# Fitting a nanobody to the nitrite reductase small subunit

How does a binder grip a surface where oily and charged side chains sit side by side? This site on the small subunit of nitrite reductase (NADH) places two loop leucines next to a lysine, with an arginine close by. Burying leucine is generally favorable, but burying a charge is costly unless a polar partner replaces the lost water.

Target sequence: MTLAPETTDLKVQLQLDGDWFAVCDLTRLLPGRGVAALLPDGRQAALFRDRAGNLYAVDNRDPFGGAAVLSRGLTGTHQGRPFVASPLLKQRFDLETGQCLDDESVRIATYEVRAA

Starting binder, a 124-residue nanobody: DVQLVESGGGLVQAGGSLRLSCAASGFTFSSYDMYWGRQAPGKGREWVSGINKSGSFTAYASSVKGRFTISRDNAKNTLYLQMNNLKPEDTALYYCARDKYILDVLDDDDLYHWGQGTQVTVSS

Modelled complex:
Amino acid sequence: MTLAPETTDLKVQLQLDGDWFAVCDLTRLLPGRGVAALLPDGRQAALFRDRAGNLYAVDNRDPFGGAAVLSRGLTGTHQGRPFVASPLLKQRFDLETGQCLDDESVRIATYEVRAA
Amino acid sequence: DVQLVESGGGLVQAGGSLRLSCAASGFTFSSYDMYWGRQAPGKGREWVSGINKSGSFTAYASSVKGRFTISRDNAKNTLYLQMNNLKPEDTALYYCARDKYILDVLDDDDLYHWGQGTQVTVSS
């Protein structure tokens, strides 16, 4: 009886065109380990949680290689800015803005995200 | 000790070509993804190109795509960058870099082991 109330009642939700969609249980999203989620419109998001509990959602597709792999990337910070480094060749994407930190001309989509 | 020694830089006219080499030692070269970066005067270091351990997948920064070709020879422990149609904006110190395996949360941009660099200067 001392198990914390499961956060299984909480879902990671992404906003698509003004509507919120549940995409996975919050308990599936461990700090430092990304999760891929298929959106209702067929797009694929990469979901991340940091140690402070902040949530991030970006496009899962690596724009350099075309593969939907960013959820498997290494996460870190650059001068306080959270990023994911692609598992393909380690290009880094700012998790808040989608800006590639290694090529200023490249940006990936981001999604508004919450636990509810 | 990991050692990465770049060579092949120099002064070249715009439109010209250079081939950079990076001699690697102190680790099993064929087990690591490899990269080129560059740093122009007064600017931060910029990712230029990468190649996976087998050489089967490569990627390039937009500014060099179509002009630069990364390659590796795992039998010779050497990484290469063929640079064609060089422009004055390609002037920089060019660095070879090895993948750095990180199992914990990253707290800075230290994803690589970097070499010493070789200077490329492109005159107009």

All structures and outcomes here are computed, and none comes from measurement. Residues are numbered sequentially along each chain, not by an antibody scheme.

At the start, binder Tyr35 and Phe57 cover the target's leucine loop, while Asp99, Lys100, Leu111 and Tyr112, in the binder's CDR3 loop, meet target Lys90. Each design is made from the best one so far, called the current lead, and compared with it.

## Design 1: serine in place of Asp99

Say we put serine in place of the binder's Asp99. Gain, loss, or no real change in predicted binding?

Result: A large loss. Asp99 forms a salt bridge with target Lys90, and with serine the binder has no reliable pose. A short, neutral hydroxyl side chain probably cannot replace that charge pairing.

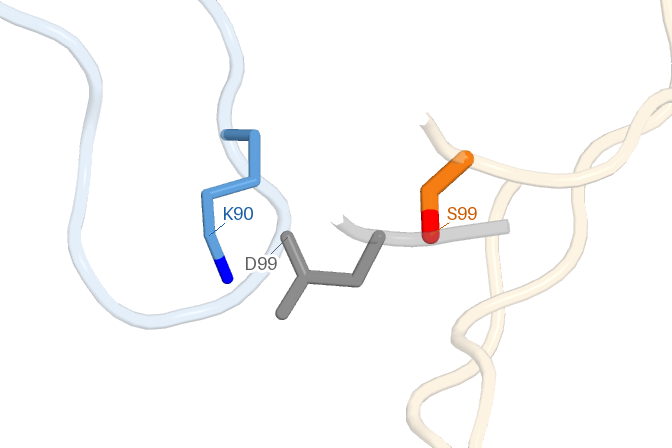
Serine in place of Asp99 near target Lys90, with the old side chain gray, the new one orange and the target residue blue. These views use one predicted model apiece and draw its polar contacts as dashes; only those that persist from model to model count as bonds in the text.

## Design 2: proline in place of Asp99

Does proline in place of binder Asp99 raise predicted binding?

Result: It doesn't; it lowers it sharply. No dependable complex emerges. Proline offers target Lys90 no charge, and its ring may also distort the CDR3 backbone.

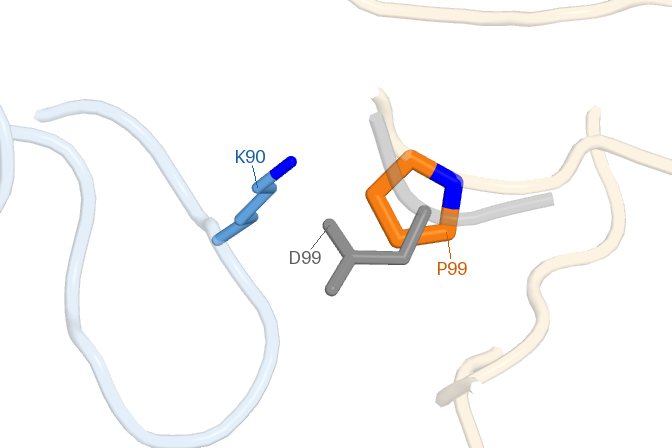
Proline in place of Asp99, overlaid on the earlier pose beside target Lys90.

## Design 3: valine in place of Phe57, phenylalanine in place of Tyr112

True or false: valine in place of binder Phe57, with phenylalanine in place of Tyr112, changes predicted binding very little?

Result: False; it deteriorates. In the current lead, Phe57 of CDR2 rests on target Gly65, Leu88 and Leu89, and binder Tyr112 lies against target Lys90. The variant's placement is uncertain. Valine offers less nonpolar surface and phenylalanine lacks tyrosine's hydroxyl, so either substitution could be responsible.

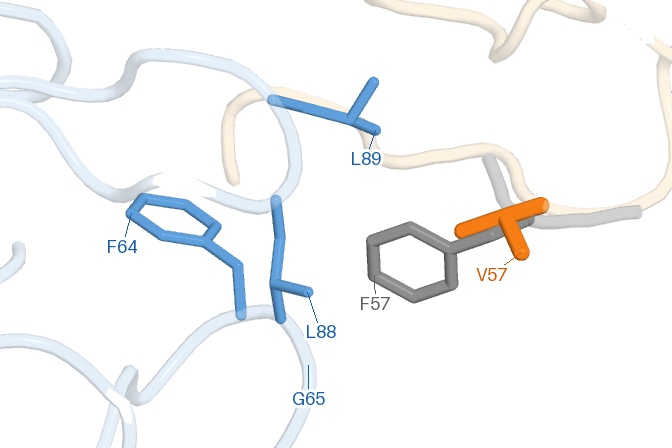
Valine in place of Phe57, with target Phe64, Gly65, Leu88 and Leu89.

## Design 4: glutamate in place of Asp109

Does glutamate in place of binder Asp109 raise, lower, or preserve predicted binding?

Result: It preserves it. Neither acid makes lasting contact with the target from this CDR3 position, so the extra length seems immaterial. The starting design remains the current lead.

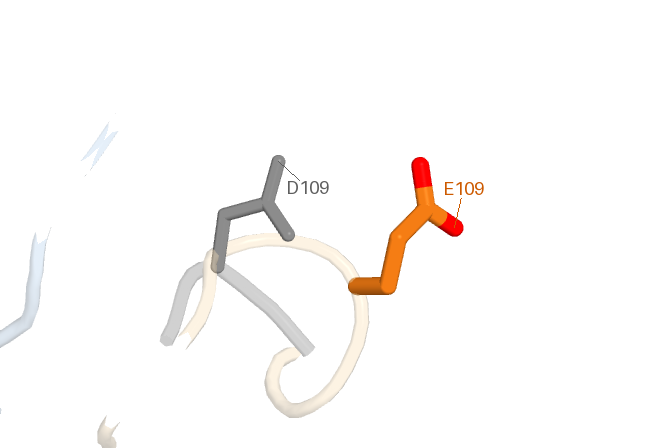
Glutamate in place of Asp109, with no target residue close enough to draw.

## Design 5: asparagine in place of Asp33

Does asparagine in place of Asp33 reduce the binder's predicted affinity?

Result: No, computed affinity seems to increase. Asp33, in CDR1, only grazes target Leu88 and Leu89, whereas asparagine hydrogen-bonds to the Leu88 backbone. A neutral amide can donate a hydrogen bond and is probably easier to bury beside leucines than a carboxylate. Asn33 is carried forward.

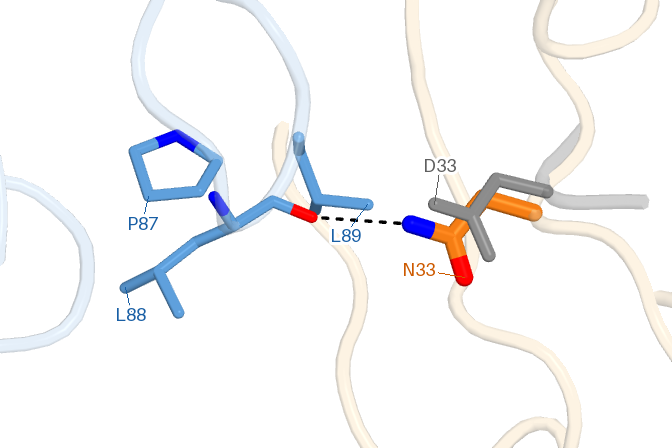
Asparagine in place of Asp33, with target Pro87, Leu88 and Leu89.

## Design 6: glutamate in place of Val105

How would glutamate in place of binder Val105 change the modelled interaction?

Result: It likely wouldn't change it. This CDR3 valine brushes target Thr75 and Gly76. Glutamate also reaches toward target Asp50 and Arg51, but forms no steady salt bridge. Valine stays.

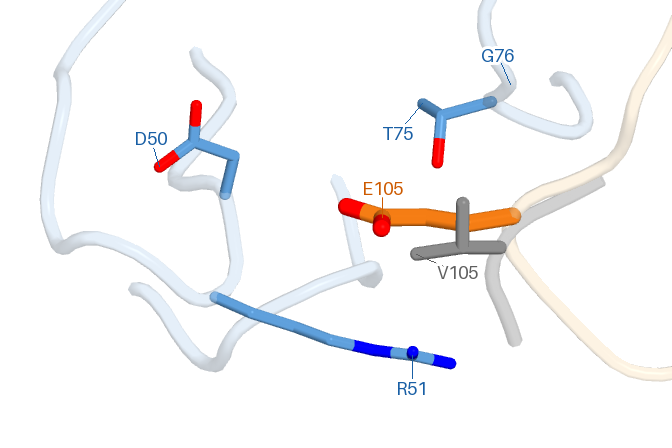
Glutamate in place of Val105, with target Asp50, Arg51, Thr75 and Gly76.

## Design 7: glutamine in place of Tyr35, asparagine in place of Asp107

Say we give the binder glutamine in place of Tyr35 and asparagine in place of Asp107. Gain, loss, or no real change in predicted binding?

Result: A large loss. Tyr35 of CDR1 sits against target Leu89 and Lys90, while Asp107 of CDR3 only skims target Thr77. The variant finds no convincing pose. Losing the aromatic ring is a plausible cause, though the two effects cannot be separated.

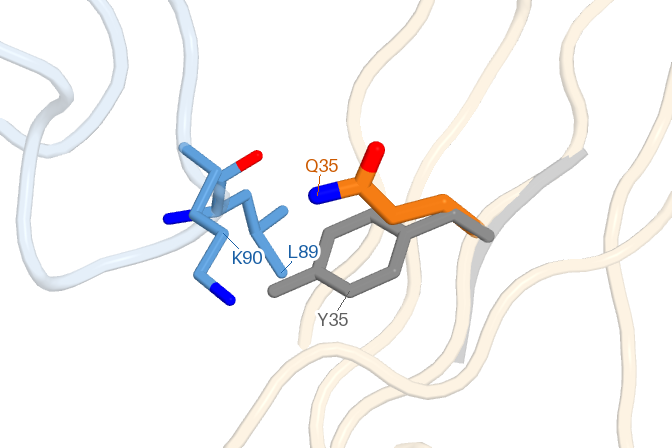
Glutamine in place of Tyr35, overlaid on the earlier pose with target Leu89 and Lys90.

## Design 8: tryptophan in place of Tyr101, aspartate in place of Ile102

Does tryptophan in place of binder Tyr101, together with aspartate in place of Ile102, raise predicted binding?

Result: It does. Tyr101 has no stable target contact, but tryptophan lies across target Gly73, Leu74, Pro87 and Lys90, a patch that may suit its broader ring. Its CDR3 neighbor at 102 only grazes target Leu74, before and after. Elsewhere, binder Phe57 gains contact with target Phe64, and binder Asp108 with target Phe83 and Arg92. The credit belongs to the pair, and both substitutions enter the current lead.

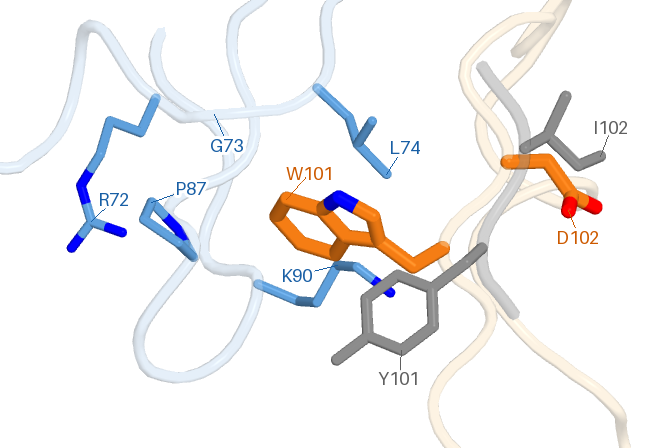
Tryptophan in place of Tyr101 and aspartate in place of Ile102, with target Arg72, Gly73, Leu74, Pro87 and Lys90.

## Design 9: arginine in place of Tyr35

True or false: arginine in place of binder Tyr35 changes predicted binding very little?

Result: False; it deteriorates greatly. The ring against target Leu89 and Lys90 is gone, and the binder cannot be placed reliably. As with glutamine, lost aromatic packing is a likely reason, and arginine may additionally repel the lysine.

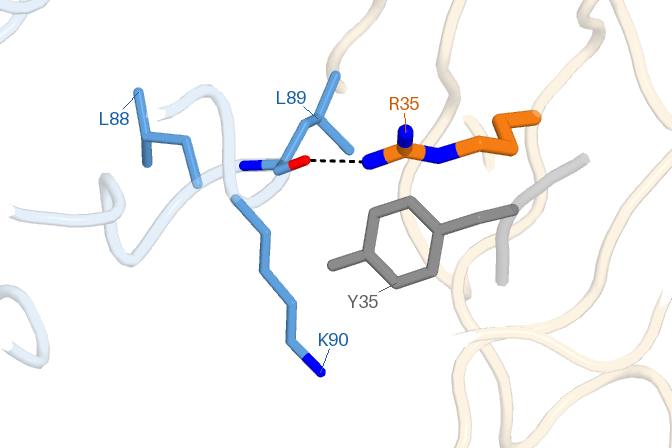
Arginine in place of Tyr35, with target Leu88, Leu89 and Lys90.

## Design 10: aspartate in place of Gly50, glutamine in place of Leu103

Do aspartate in place of binder Gly50 and glutamine in place of Leu103 raise, lower, or preserve predicted binding?

Result: They lower it greatly. Gly50 of CDR2 lightly touches target Leu89, and Leu103 of CDR3 leans on target Arg33. The variant has no trustworthy pose. Aspartate may crowd a charge against the target leucine, glutamine may give up useful packing, or both.

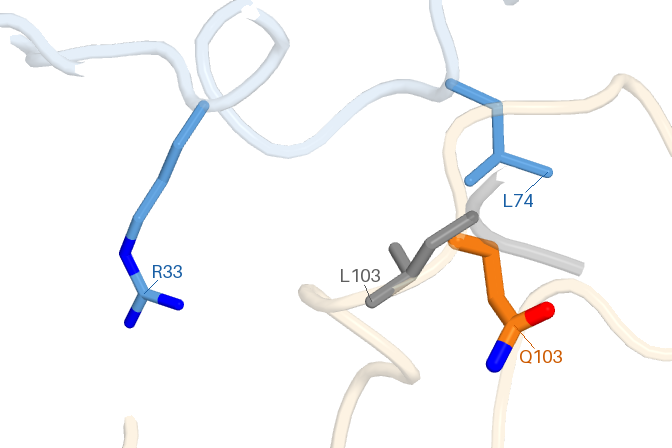
Glutamine in place of Leu103, with target Arg33 and Leu74.

## Design 11: proline in place of Asp99

With Asn33, Trp101 and Asp102 now in the binder, does proline in place of Asp99 reduce predicted affinity?

Result: Yes, computed affinity seems to fall steeply. Proline removes the salt bridge to target Lys90, and again no clear pose results. The contacts gained elsewhere apparently cannot compensate.

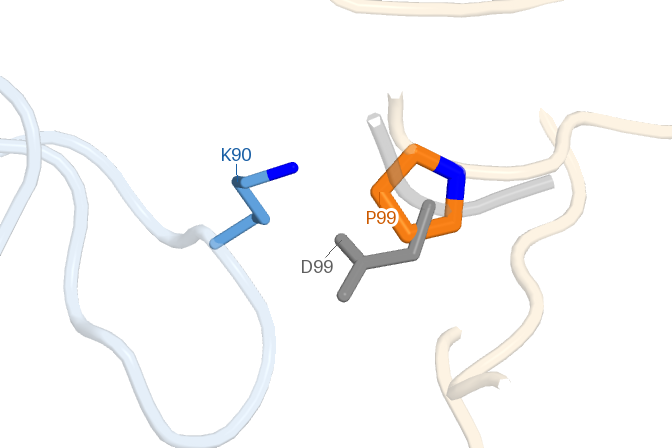
Proline in place of Asp99, laid onto the earlier pose near target Lys90.

## Design 12: tyrosine in place of Asp99, glycine in place of Lys100

How would tyrosine in place of binder Asp99, plus glycine in place of Lys100, change the modelled interaction?

Result: It would weaken it severely. Both original residues hold target Lys90, Asp99 by a salt bridge and Lys100 by a backbone hydrogen bond. The variant's position is unresolved. Losing the acid may be enough, though glycine could also loosen the loop.

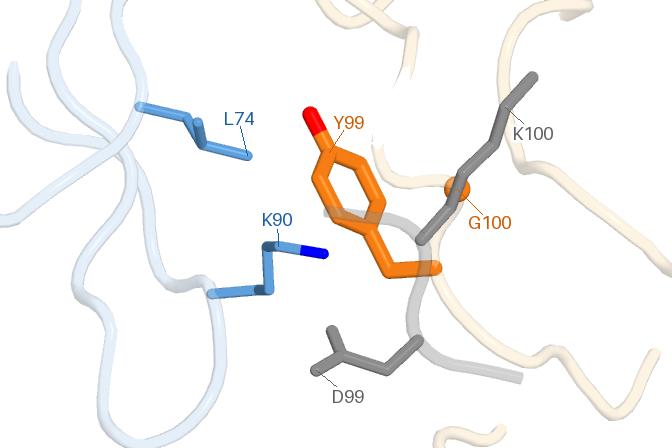
Tyrosine in place of Asp99 and glycine in place of Lys100, overlaid on the earlier pose with target Leu74 and Lys90.

## Design 13: tryptophan in place of Asn52

Say we engineer tryptophan in place of Asn52 in the binder's CDR2. Gain, loss, or no real change in predicted binding?

Result: A loss. Asparagine hardly reaches target Leu89, while tryptophan presses against it and hydrogen-bonds to the backbone of target Leu88. Binder Ser62 also gains a backbone hydrogen bond to target Asp103, but binder Phe57 loses target Phe64. The bulky ring may disturb neighboring packing, so new contacts need not mean a better design.

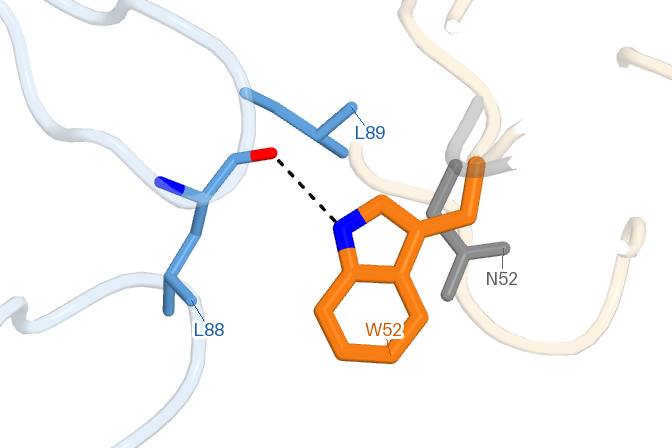
Tryptophan in place of Asn52, with target Leu88 and Leu89.

## Design 14: aspartate in place of Ser54

Does aspartate in place of binder Ser54 raise predicted binding?

Result: It does. Neither residue has a steady target contact from this CDR2 position, so the contacts do not explain the gain. Asp54 joins the current lead.

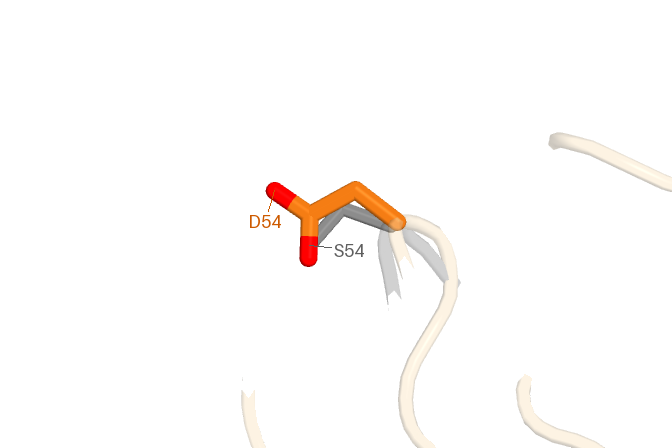
Aspartate in place of Ser54, with no target residue near enough to show.

## Design 15: glutamine in place of Asp107

True or false: glutamine in place of binder Asp107 changes predicted binding very little?

Result: False; it deteriorates. Aspartate skims target Thr77 and Phe83, and glutamine only Thr77. Such faint contacts explain little, though the negative charge may matter.

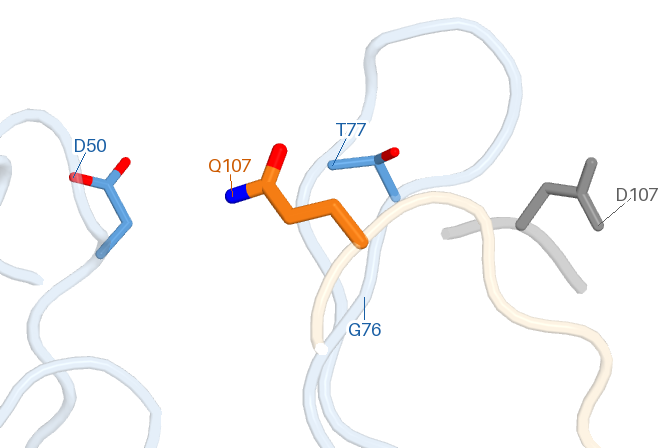
Glutamine in place of Asp107, with target Asp50, Gly76 and Thr77.

## Design 16: glutamate in place of Asp108

Does glutamate in place of binder Asp108 raise, lower, or preserve predicted binding?

Result: It preserves it. From CDR3, both acids hydrogen-bond to target His78 and form a salt bridge with target Arg92, although glutamate gives up packing against target Phe83. The shared carboxylate appears to matter more than chain length. Aspartate stays.

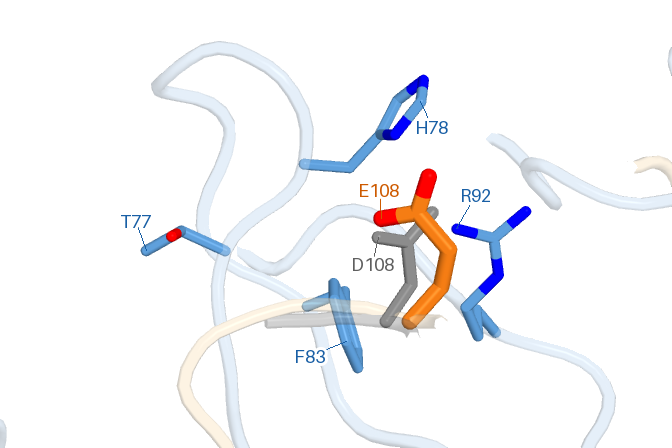
Glutamate in place of Asp108, with target Thr77, His78, Phe83 and Arg92.

## Design 17: proline in place of Asp99

Now that the binder carries Asp54, does proline in place of Asp99 reduce predicted affinity?

Result: Yes, computed affinity seems to drop sharply. Target Lys90 again loses its salt-bridge partner, and no reliable complex is found.

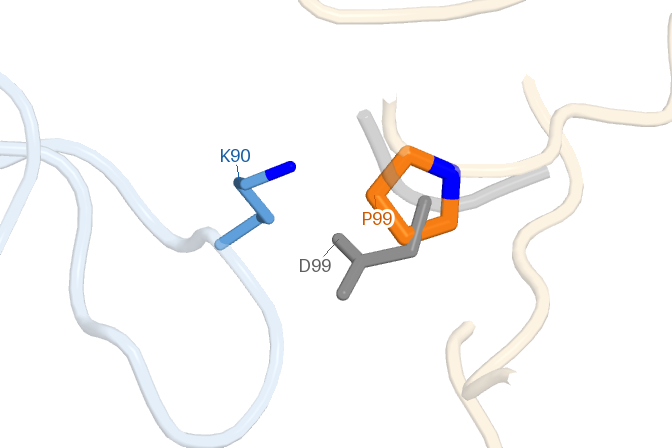
Proline in place of Asp99, superimposed on the earlier pose with target Lys90.

## Design 18: threonine in place of Asp99

How would threonine in place of binder Asp99 change the modelled interaction?

Result: It would weaken it greatly. Threonine is polar and similar in size, yet cannot form the salt bridge to target Lys90, and the pose becomes uncertain. Every replacement tried here is neutral, which points to charge as the missing feature.

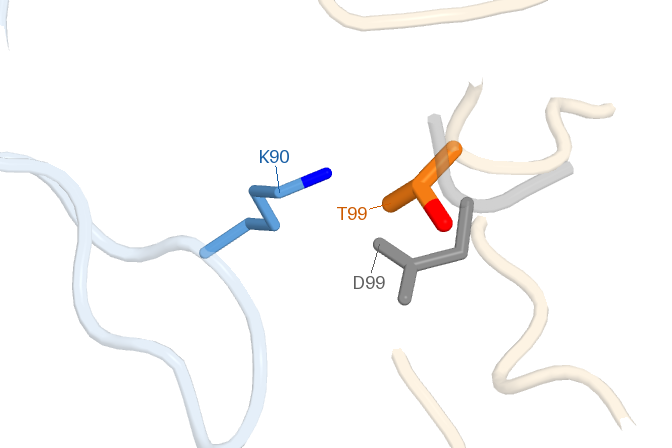
Threonine in place of Asp99, overlaid on the earlier pose beside target Lys90.

## Design 19: serine in place of Asp102

Say we put serine in place of the binder's Asp102. Gain, loss, or no real change in predicted binding?

Result: A loss. Either residue merely brushes target Leu74, but with serine, binder Trp101 loses its contacts with target Leu74, Pro87 and Lys90. Aspartate may act indirectly, by helping the loop position the tryptophan, and it is retained.

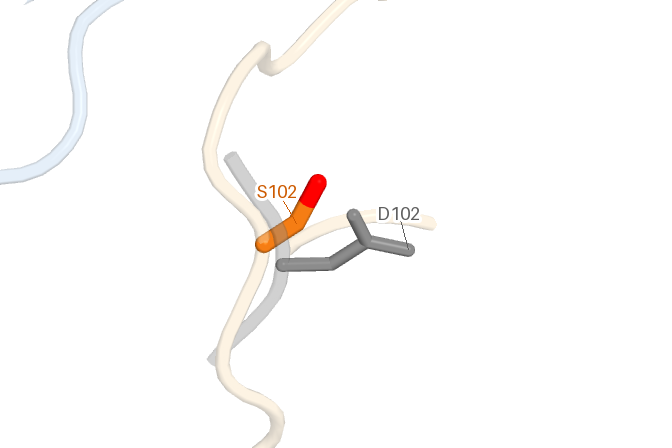
Serine in place of binder Asp102, with no target residue close enough to draw.

## What this target wants from a binder

The best design overall is design 14, carrying Asn33, Asp54, Trp101 and Asp102: DVQLVESGGGLVQAGGSLRLSCAASGFTFSSYNMYWGRQAPGKGREWVSGINKDGSFTAYASSVKGRFTISRDNAKNTLYLQMNNLKPEDTALYYCARDKWDLDVLDDDDLYHWGQGTQVTVSS

It is predicted to bind far better than the starting nanobody, although its modelled interface is only moderately certain.

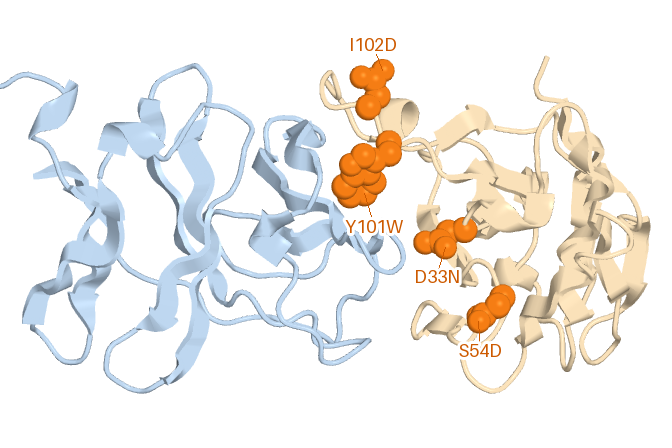
The whole final complex, with the target pale blue, the binder pale orange and the side chains that differ from the start as orange spheres.

Above all, the predictions favor surrounding target Lys90. Binder Asp99 supplies the opposite charge, Lys100 and Leu111 add backbone hydrogen bonds, and the rings of Tyr35, Trp101 and Tyr112 lie against the lysine. Trp101 fares better beside binder Asp102 than beside serine.

At target Leu88 and Leu89, they favor aromatic cover from binder Tyr35 and Phe57, with a neutral amide at position 33 to meet the backbone. Framework Trp47 adds a hydrogen bond to the target Leu89 backbone, though it is never varied. Facing target His78 and Arg92, either acid serves at binder position 108. Aspartate is also preferred at binder positions 54 and 107, for unclear reasons, while 105 and 109 tolerate glutamate.

In the binder, the predictions argue against neutral residues at 99, arginine at 35 and tryptophan at 52. Valine at 57, phenylalanine at 112, aspartate at 50, glycine at 100 and glutamine at 35 or 103 appear only in unfavorable pairs, so each calls for caution, but its individual cost is unknown.